Nanobody variants against a bacterial transcriptional activator domain

The target is a bacterial transcriptional activator domain-containing protein from Rhizocola hellebori: MDAEELGHALASNFHDDLLPELADEDWLCNEAEWFRQLRLHALESLSERLTHAGWFGAAVDVAMRAVRVDPFRESAHQTLIQAYLAEGNQLAAQRQYQSYRDILHREMGLQPTDRLTQLLAAA

The starting nanobody, numbered sequentially like the target: QVQLVESGGGLVQAGGSLRLSCAASGSIIGFNYVGWYRQAPGKERELVAAIRGETEINYADSVKGRFTISRDNAKNTVYLQMNSLKPEDTAVYYCNFMRLGAGGGPTDYYRYWGKGTPVTVSS

Every structure and binding effect described here is a computed prediction, not a measurement.

When tyrosine in place of Phe31 in CDR1 is introduced with leucine for Met98, isoleucine for Leu100 and lysine for Arg111 in CDR3, the predicted complex is tighter. Leu98 and Ile100 still rest against the target's Phe72, Lys111 preserves the salt bridge to its Glu107, and Tyr31 makes no steady contact. The binder's Tyr109 newly reaches target Ile103 and Arg106, while Gly105 loses its backbone bond to target Arg68. No single swap can be credited, but together they become the baseline.

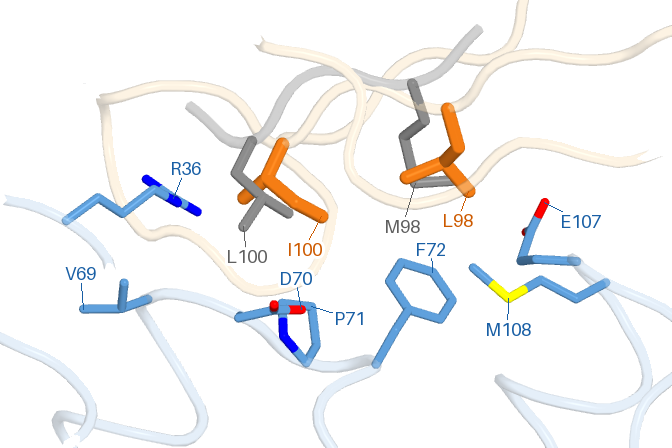
Ile100 and Leu98 near target Arg36 and Phe72, with old side chains gray, new ones orange and target residues blue. In every panel, a dashed line is a polar contact in that particular model; the description keeps to bonds found in a majority of the models.

Under a variant with aspartate in place of Asn32 and asparagine for Tyr33 in CDR1, tyrosine for Arg52 in CDR2 and threonine for Tyr109 in CDR3, predicted interaction is strongly disfavoured. No reliable pose emerges, so any explanation rests on the old contacts. Asn32 hydrogen-bonds to the target's Glu33, which could repel aspartate, and Arg52 bonds to its Tyr100 and Phe72 backbone. Both aromatic rings being replaced also lie against Phe72.

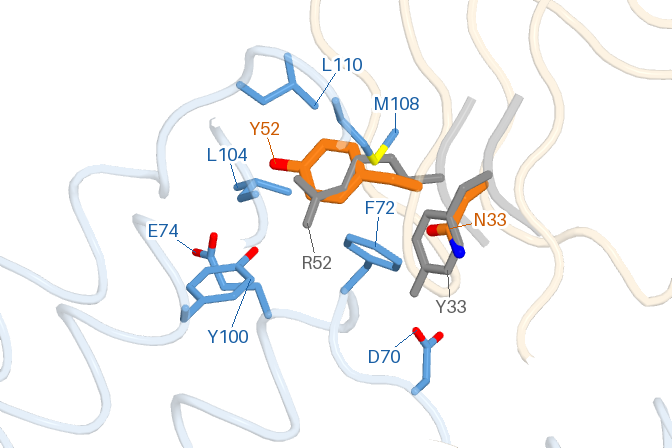
The Tyr52 and Asn33 swaps near target Asp70, Phe72 and Tyr100.

Swap in arginine in place of Ser27 in CDR1, glycine for Arg52 and isoleucine for Ala102 in CDR3, and the nanobody ends up a far weaker predicted binder. Its placement becomes uncertain. Ser27 and Ala102 contribute little contact, so I suspect glycine, which can replace neither arginine's hydrogen bonds nor its packing against target Leu104 and Leu110.

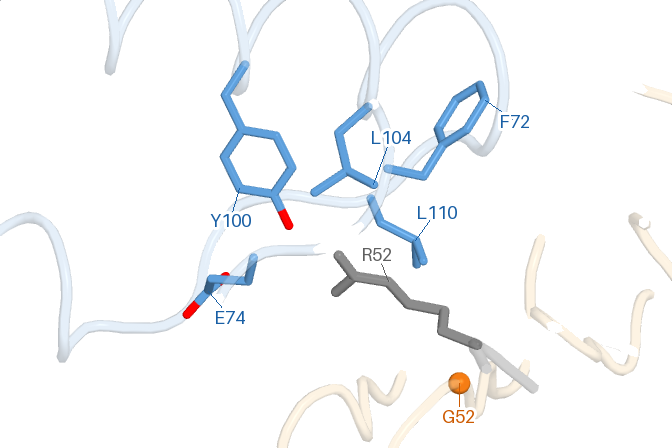
The Gly52 swap near target Phe72, Tyr100 and Leu110.

With serine in place of Gly104, phenylalanine for Tyr109 and isoleucine for Lys111, all in CDR3, the binder is expected to bind far less avidly. There is no dependable pose. Gly104 only grazes the target, but the other swaps remove the hydroxyl and the positive charge that engage its Glu107, plausibly leaving that carboxylate without partners.

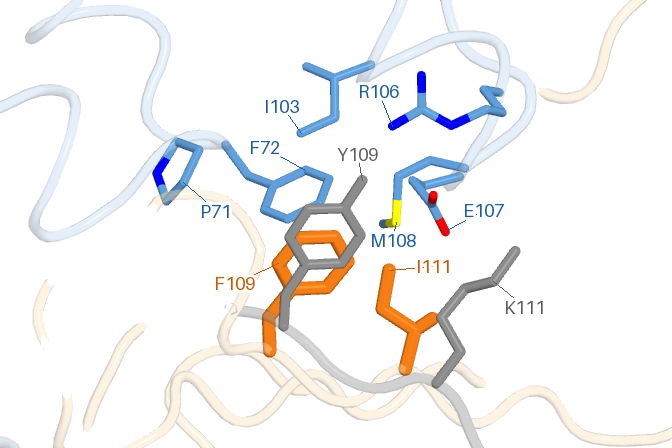
The Phe109 and Ile111 swaps near target Arg106 and Glu107.

The variant with valine in place of Ile29 in CDR1, tyrosine for Ile100 and asparagine for Lys111 shows much poorer predicted binding. It finds no convincing position. Ile29 lies against target Cys29 and Asn30, and valine trims it only a little. More likely, tyrosine crowds the space between target Arg36 and Phe72, or neutral asparagine misses the Glu107 salt bridge.

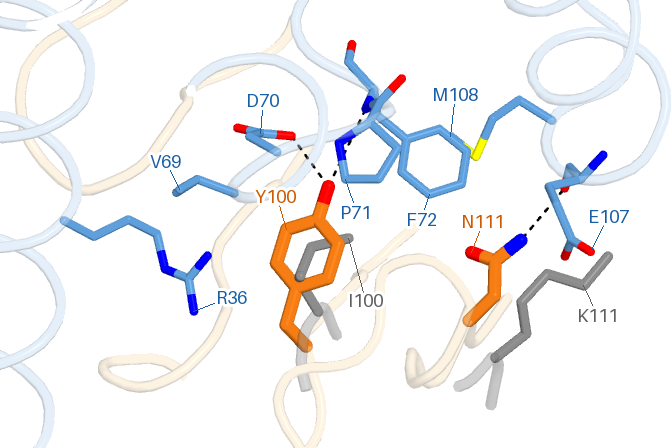
The Tyr100 and Asn111 swaps near target Arg36, Phe72 and Glu107.

When tyrosine in place of Leu98, lysine for Gly101 and valine for Tyr109 are introduced in CDR3, the modelled complex is far weaker. The pose is unresolved. Leu98 and Tyr109 both touch the target's Phe72, so enlarging one and shrinking the other may spoil the fit. Lys101 would also bring positive charge near its Arg36.

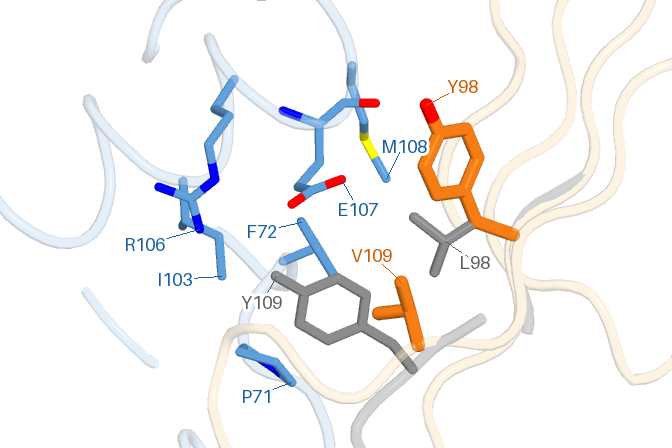
The Val109 and Tyr98 swaps near target Phe72 and Glu107, laid onto the earlier design's pose.

Under a variant with aspartate in place of Ser27, glutamate for Arg52, serine for Asn58 in CDR2 and glutamate for Gly104, computed interaction is heavily disfavoured. No trustworthy arrangement appears. Glu52 would trade a hydrogen-bond donor for a negative charge near the target's Glu74, and Ser58 offers less surface to its Leu110. Adding acids beside an already acidic patch probably hurts.

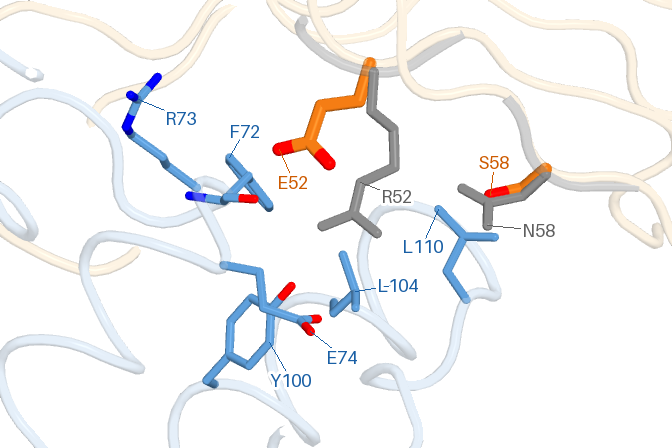
The Glu52 and Ser58 swaps near target Glu74 and Leu110, laid onto the earlier design's pose.

Swap in tryptophan in place of Ser27, valine for Asn32 and glycine for Leu98, and the design ends up a much weaker binder in the prediction. It cannot be placed with confidence. Valine's side chain cannot hydrogen-bond to target Glu33, glycine would leave a gap beside target Phe72, and tryptophan adds bulk where serine only brushes target Cys29.

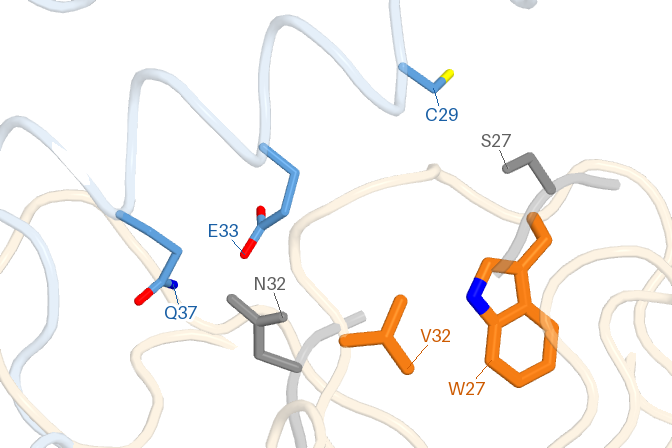
The Trp27 and Val32 swaps near target Cys29 and Glu33, laid onto the earlier design's pose.

With tyrosine in place of Arg52, alanine for Pro106 in CDR3, arginine for Tyr109 and arginine for Lys111, the modelled binder holds the target far less avidly. The docking is unreliable. Arg111 reaches target Glu107 in the starting design and Pro106 makes only glancing contact, so losing the bonds and packing of Arg52 and Tyr109 is the likelier cause.

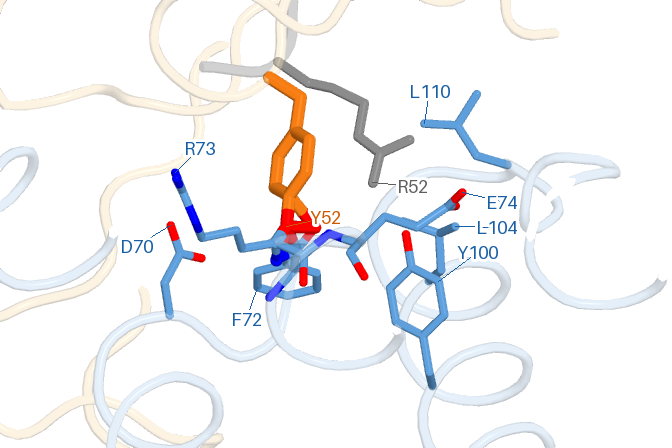
The Tyr52 swap near target Phe72, Glu74 and Tyr100.

The variant with aspartate in place of Ile29, arginine for Asn32 and aspartate for Leu98 shows far poorer computed binding. No clear pose survives. Arginine might suit the target's Glu33, but its Arg36 is also close. The aspartates replace hydrophobic contacts, and burying a charge against target Phe72 should be especially costly.

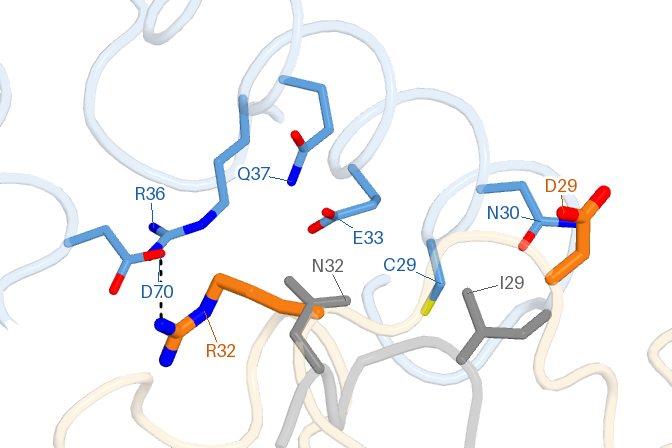
The Arg32 and Asp29 swaps near target Cys29, Glu33 and Arg36.

When histidine in place of Tyr33 and valine for Ala102 are introduced, the predicted complex is weaker. His33 still packs against the target's Phe72 and Met108 but lacks tyrosine's hydrogen bond to Asp70, and Val102 finds no steady partner. Ile100 also slips off target Phe72, and Tyr109 loses its bond to target Arg106. The baseline stands.

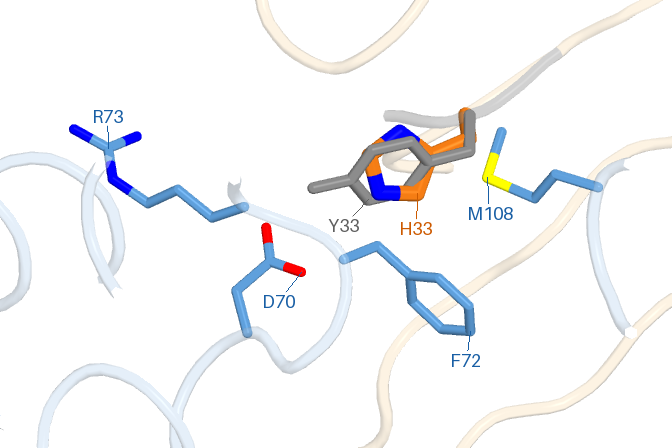
The His33 swap near target Asp70, Phe72 and Met108.

Under a variant with methionine in place of Tyr33, tyrosine for Gly101 and glutamate for Tyr109, predicted interaction is sharply disfavoured. The binder's position is left in doubt. Methionine cannot reproduce the bond to target Asp70, Tyr101 adds bulk near target Arg36, and Glu109 would face the like charge of target Glu107.

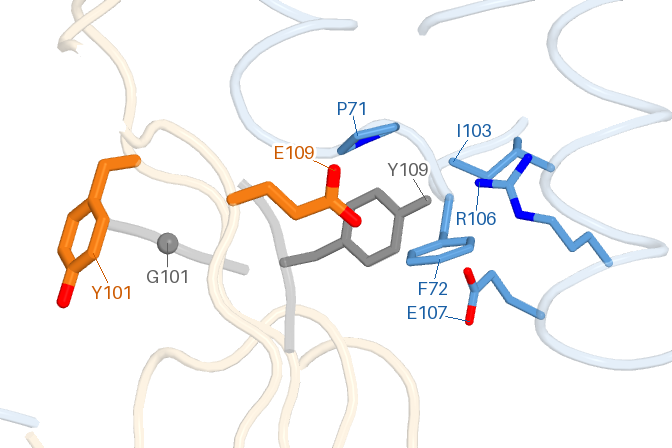
The Glu109 and Tyr101 swaps near target Phe72 and Glu107.

Swap in serine in place of Ile28 in CDR1, histidine for Tyr33 and valine for Ala102, and the nanobody ends up a stronger predicted binder. Where isoleucine made no steady contact, Ser28 hydrogen-bonds to the target's Asn30. His33 now reaches target Asp70, and Val102 touches target Ala23. The binder's Tyr31 engages target Glu33 and Gln37, and Arg52 gains a salt bridge to target Glu74. Since the histidine and valine fare worse without it, Ser28 makes the difference here, perhaps by letting CDR1 settle differently. All three swaps enter the baseline.

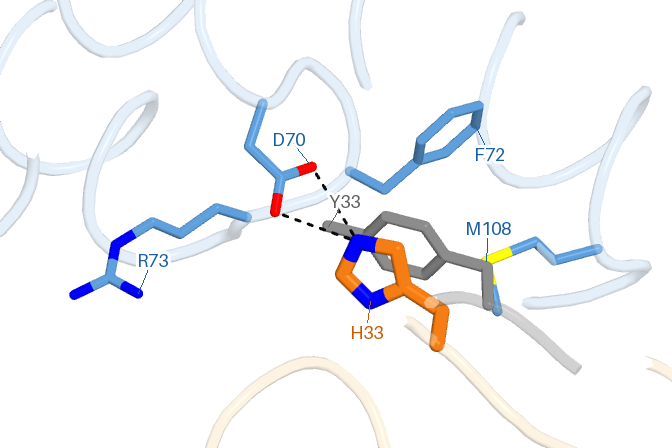
The His33 swap beside target Asp70, Phe72 and Arg73.

With leucine in place of Ser28, leucine for Tyr31, serine for Asn32 and threonine for Ile100, the binder is expected to bind less avidly. The new CDR1 residues only skim the target, giving up hydrogen bonds to its Asn30 and Glu33 and packing on its Gln37. Thr100 adds a bond to target Arg36 and stays against Phe72, and Gly101 gains a backbone bond to target Val69, but these apparently do not compensate. The baseline is kept.

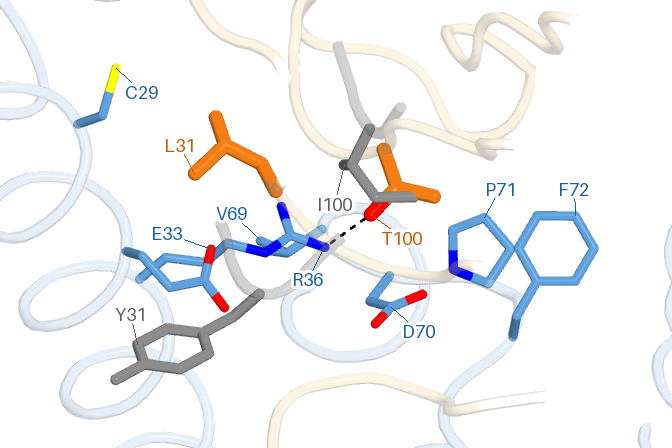
The Thr100 and Leu31 swaps near target Glu33, Arg36 and Phe72, with the old binder laid onto the new pose.

The variant with valine in place of Ile29 and valine for Tyr110 in CDR3 shows better predicted binding. Neither position steadily touches the target before or after, so direct contacts do not explain the gain. CDR1 does rearrange: Ser27 and the Ser28 backbone bond to target Glu33, and Tyr31 packs on target Trp34, while the Ser28 bond to Asn30 and the Tyr31 bond to Glu33 go. This becomes the baseline.

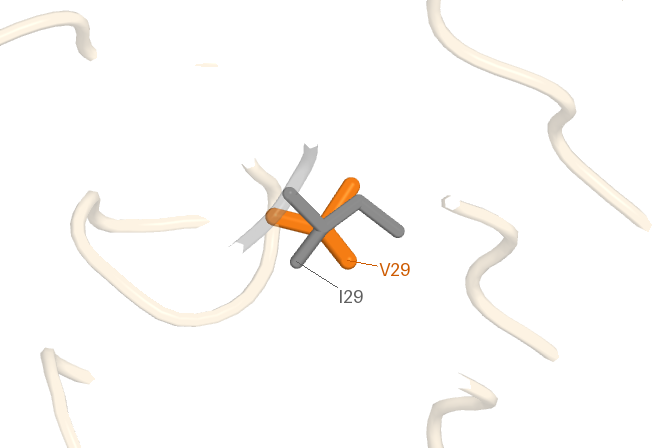
The Val29 swap, with no target residue close enough to draw.

When aspartate in place of Gly26 in CDR1, lysine for Arg52 and serine for Gly104 are introduced, the computed complex is far weaker. Lys52 keeps the bonds to the target's Tyr100 and Phe72 backbone but loses the Glu74 salt bridge and Leu110 packing. The pose shifts, and Ser27, Ser28 and Tyr31 let go of target Glu33. Neither Asp26 nor Ser104 makes steady contact, though the aspartate may be repelled by the target's own Asp26. The baseline is unchanged.

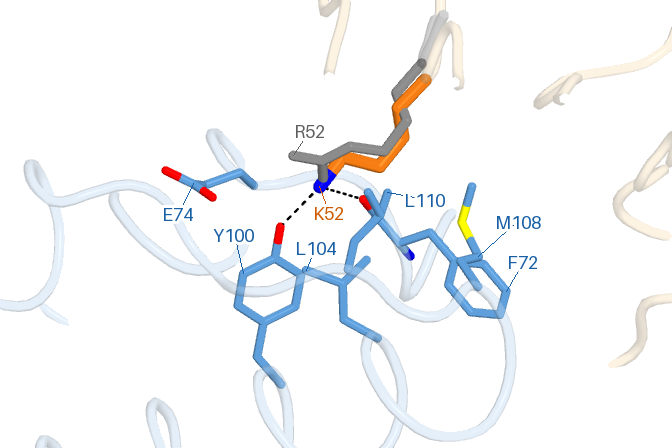
The Lys52 swap near target Phe72, Glu74 and Leu110.

The best design carries Ser28, Val29, Tyr31, His33, Leu98, Ile100, Val102, Val110 and Lys111, and is predicted to bind far better than the start: QVQLVESGGGLVQAGGSLRLSCAASGSSVGYNHVGWYRQAPGKERELVAAIRGETEINYADSVKGRFTISRDNAKNTVYLQMNSLKPEDTAVYYCNFLRIGVGGGPTDYVKYWGKGTPVTVSS

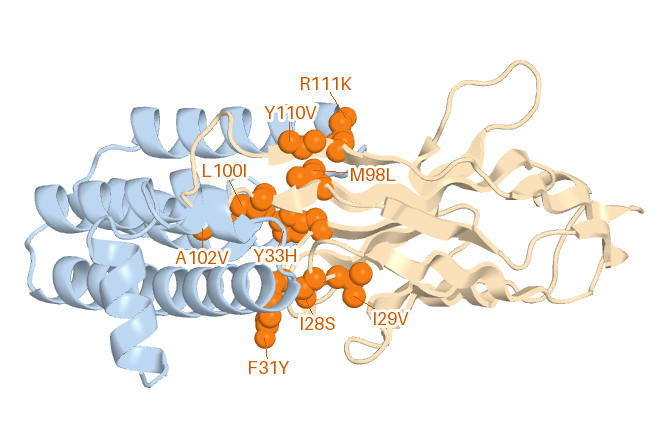
The final complex, with the target pale blue, the binder pale orange and side chains that differ from the start as orange spheres.

The predictions favor a binder that surrounds the target's Phe72 with medium hydrophobic side chains at 98 and 100, tyrosine at 109, and a ring at 33 that can hydrogen-bond to target Asp70. They favor arginine at 52, reaching the target's Glu74, Tyr100 and Phe72 backbone, and a positive charge at 111 joining Tyr109 on target Glu107. In CDR1, polar Ser27, Ser28 and Asn32 suit target Glu33, with Tyr31 lying against target Trp34 and Gln37. Framework Tyr37 and Leu47, never varied, cover target Met108 and Leu110.

The changes to avoid are replacing Arg52 or Tyr109, neutralizing position 111, putting glycine, tyrosine or an acid at 98, and adding negative charge near the target's carboxylates. Each was tried only alongside other swaps, so these cautions are inferences from the combinations.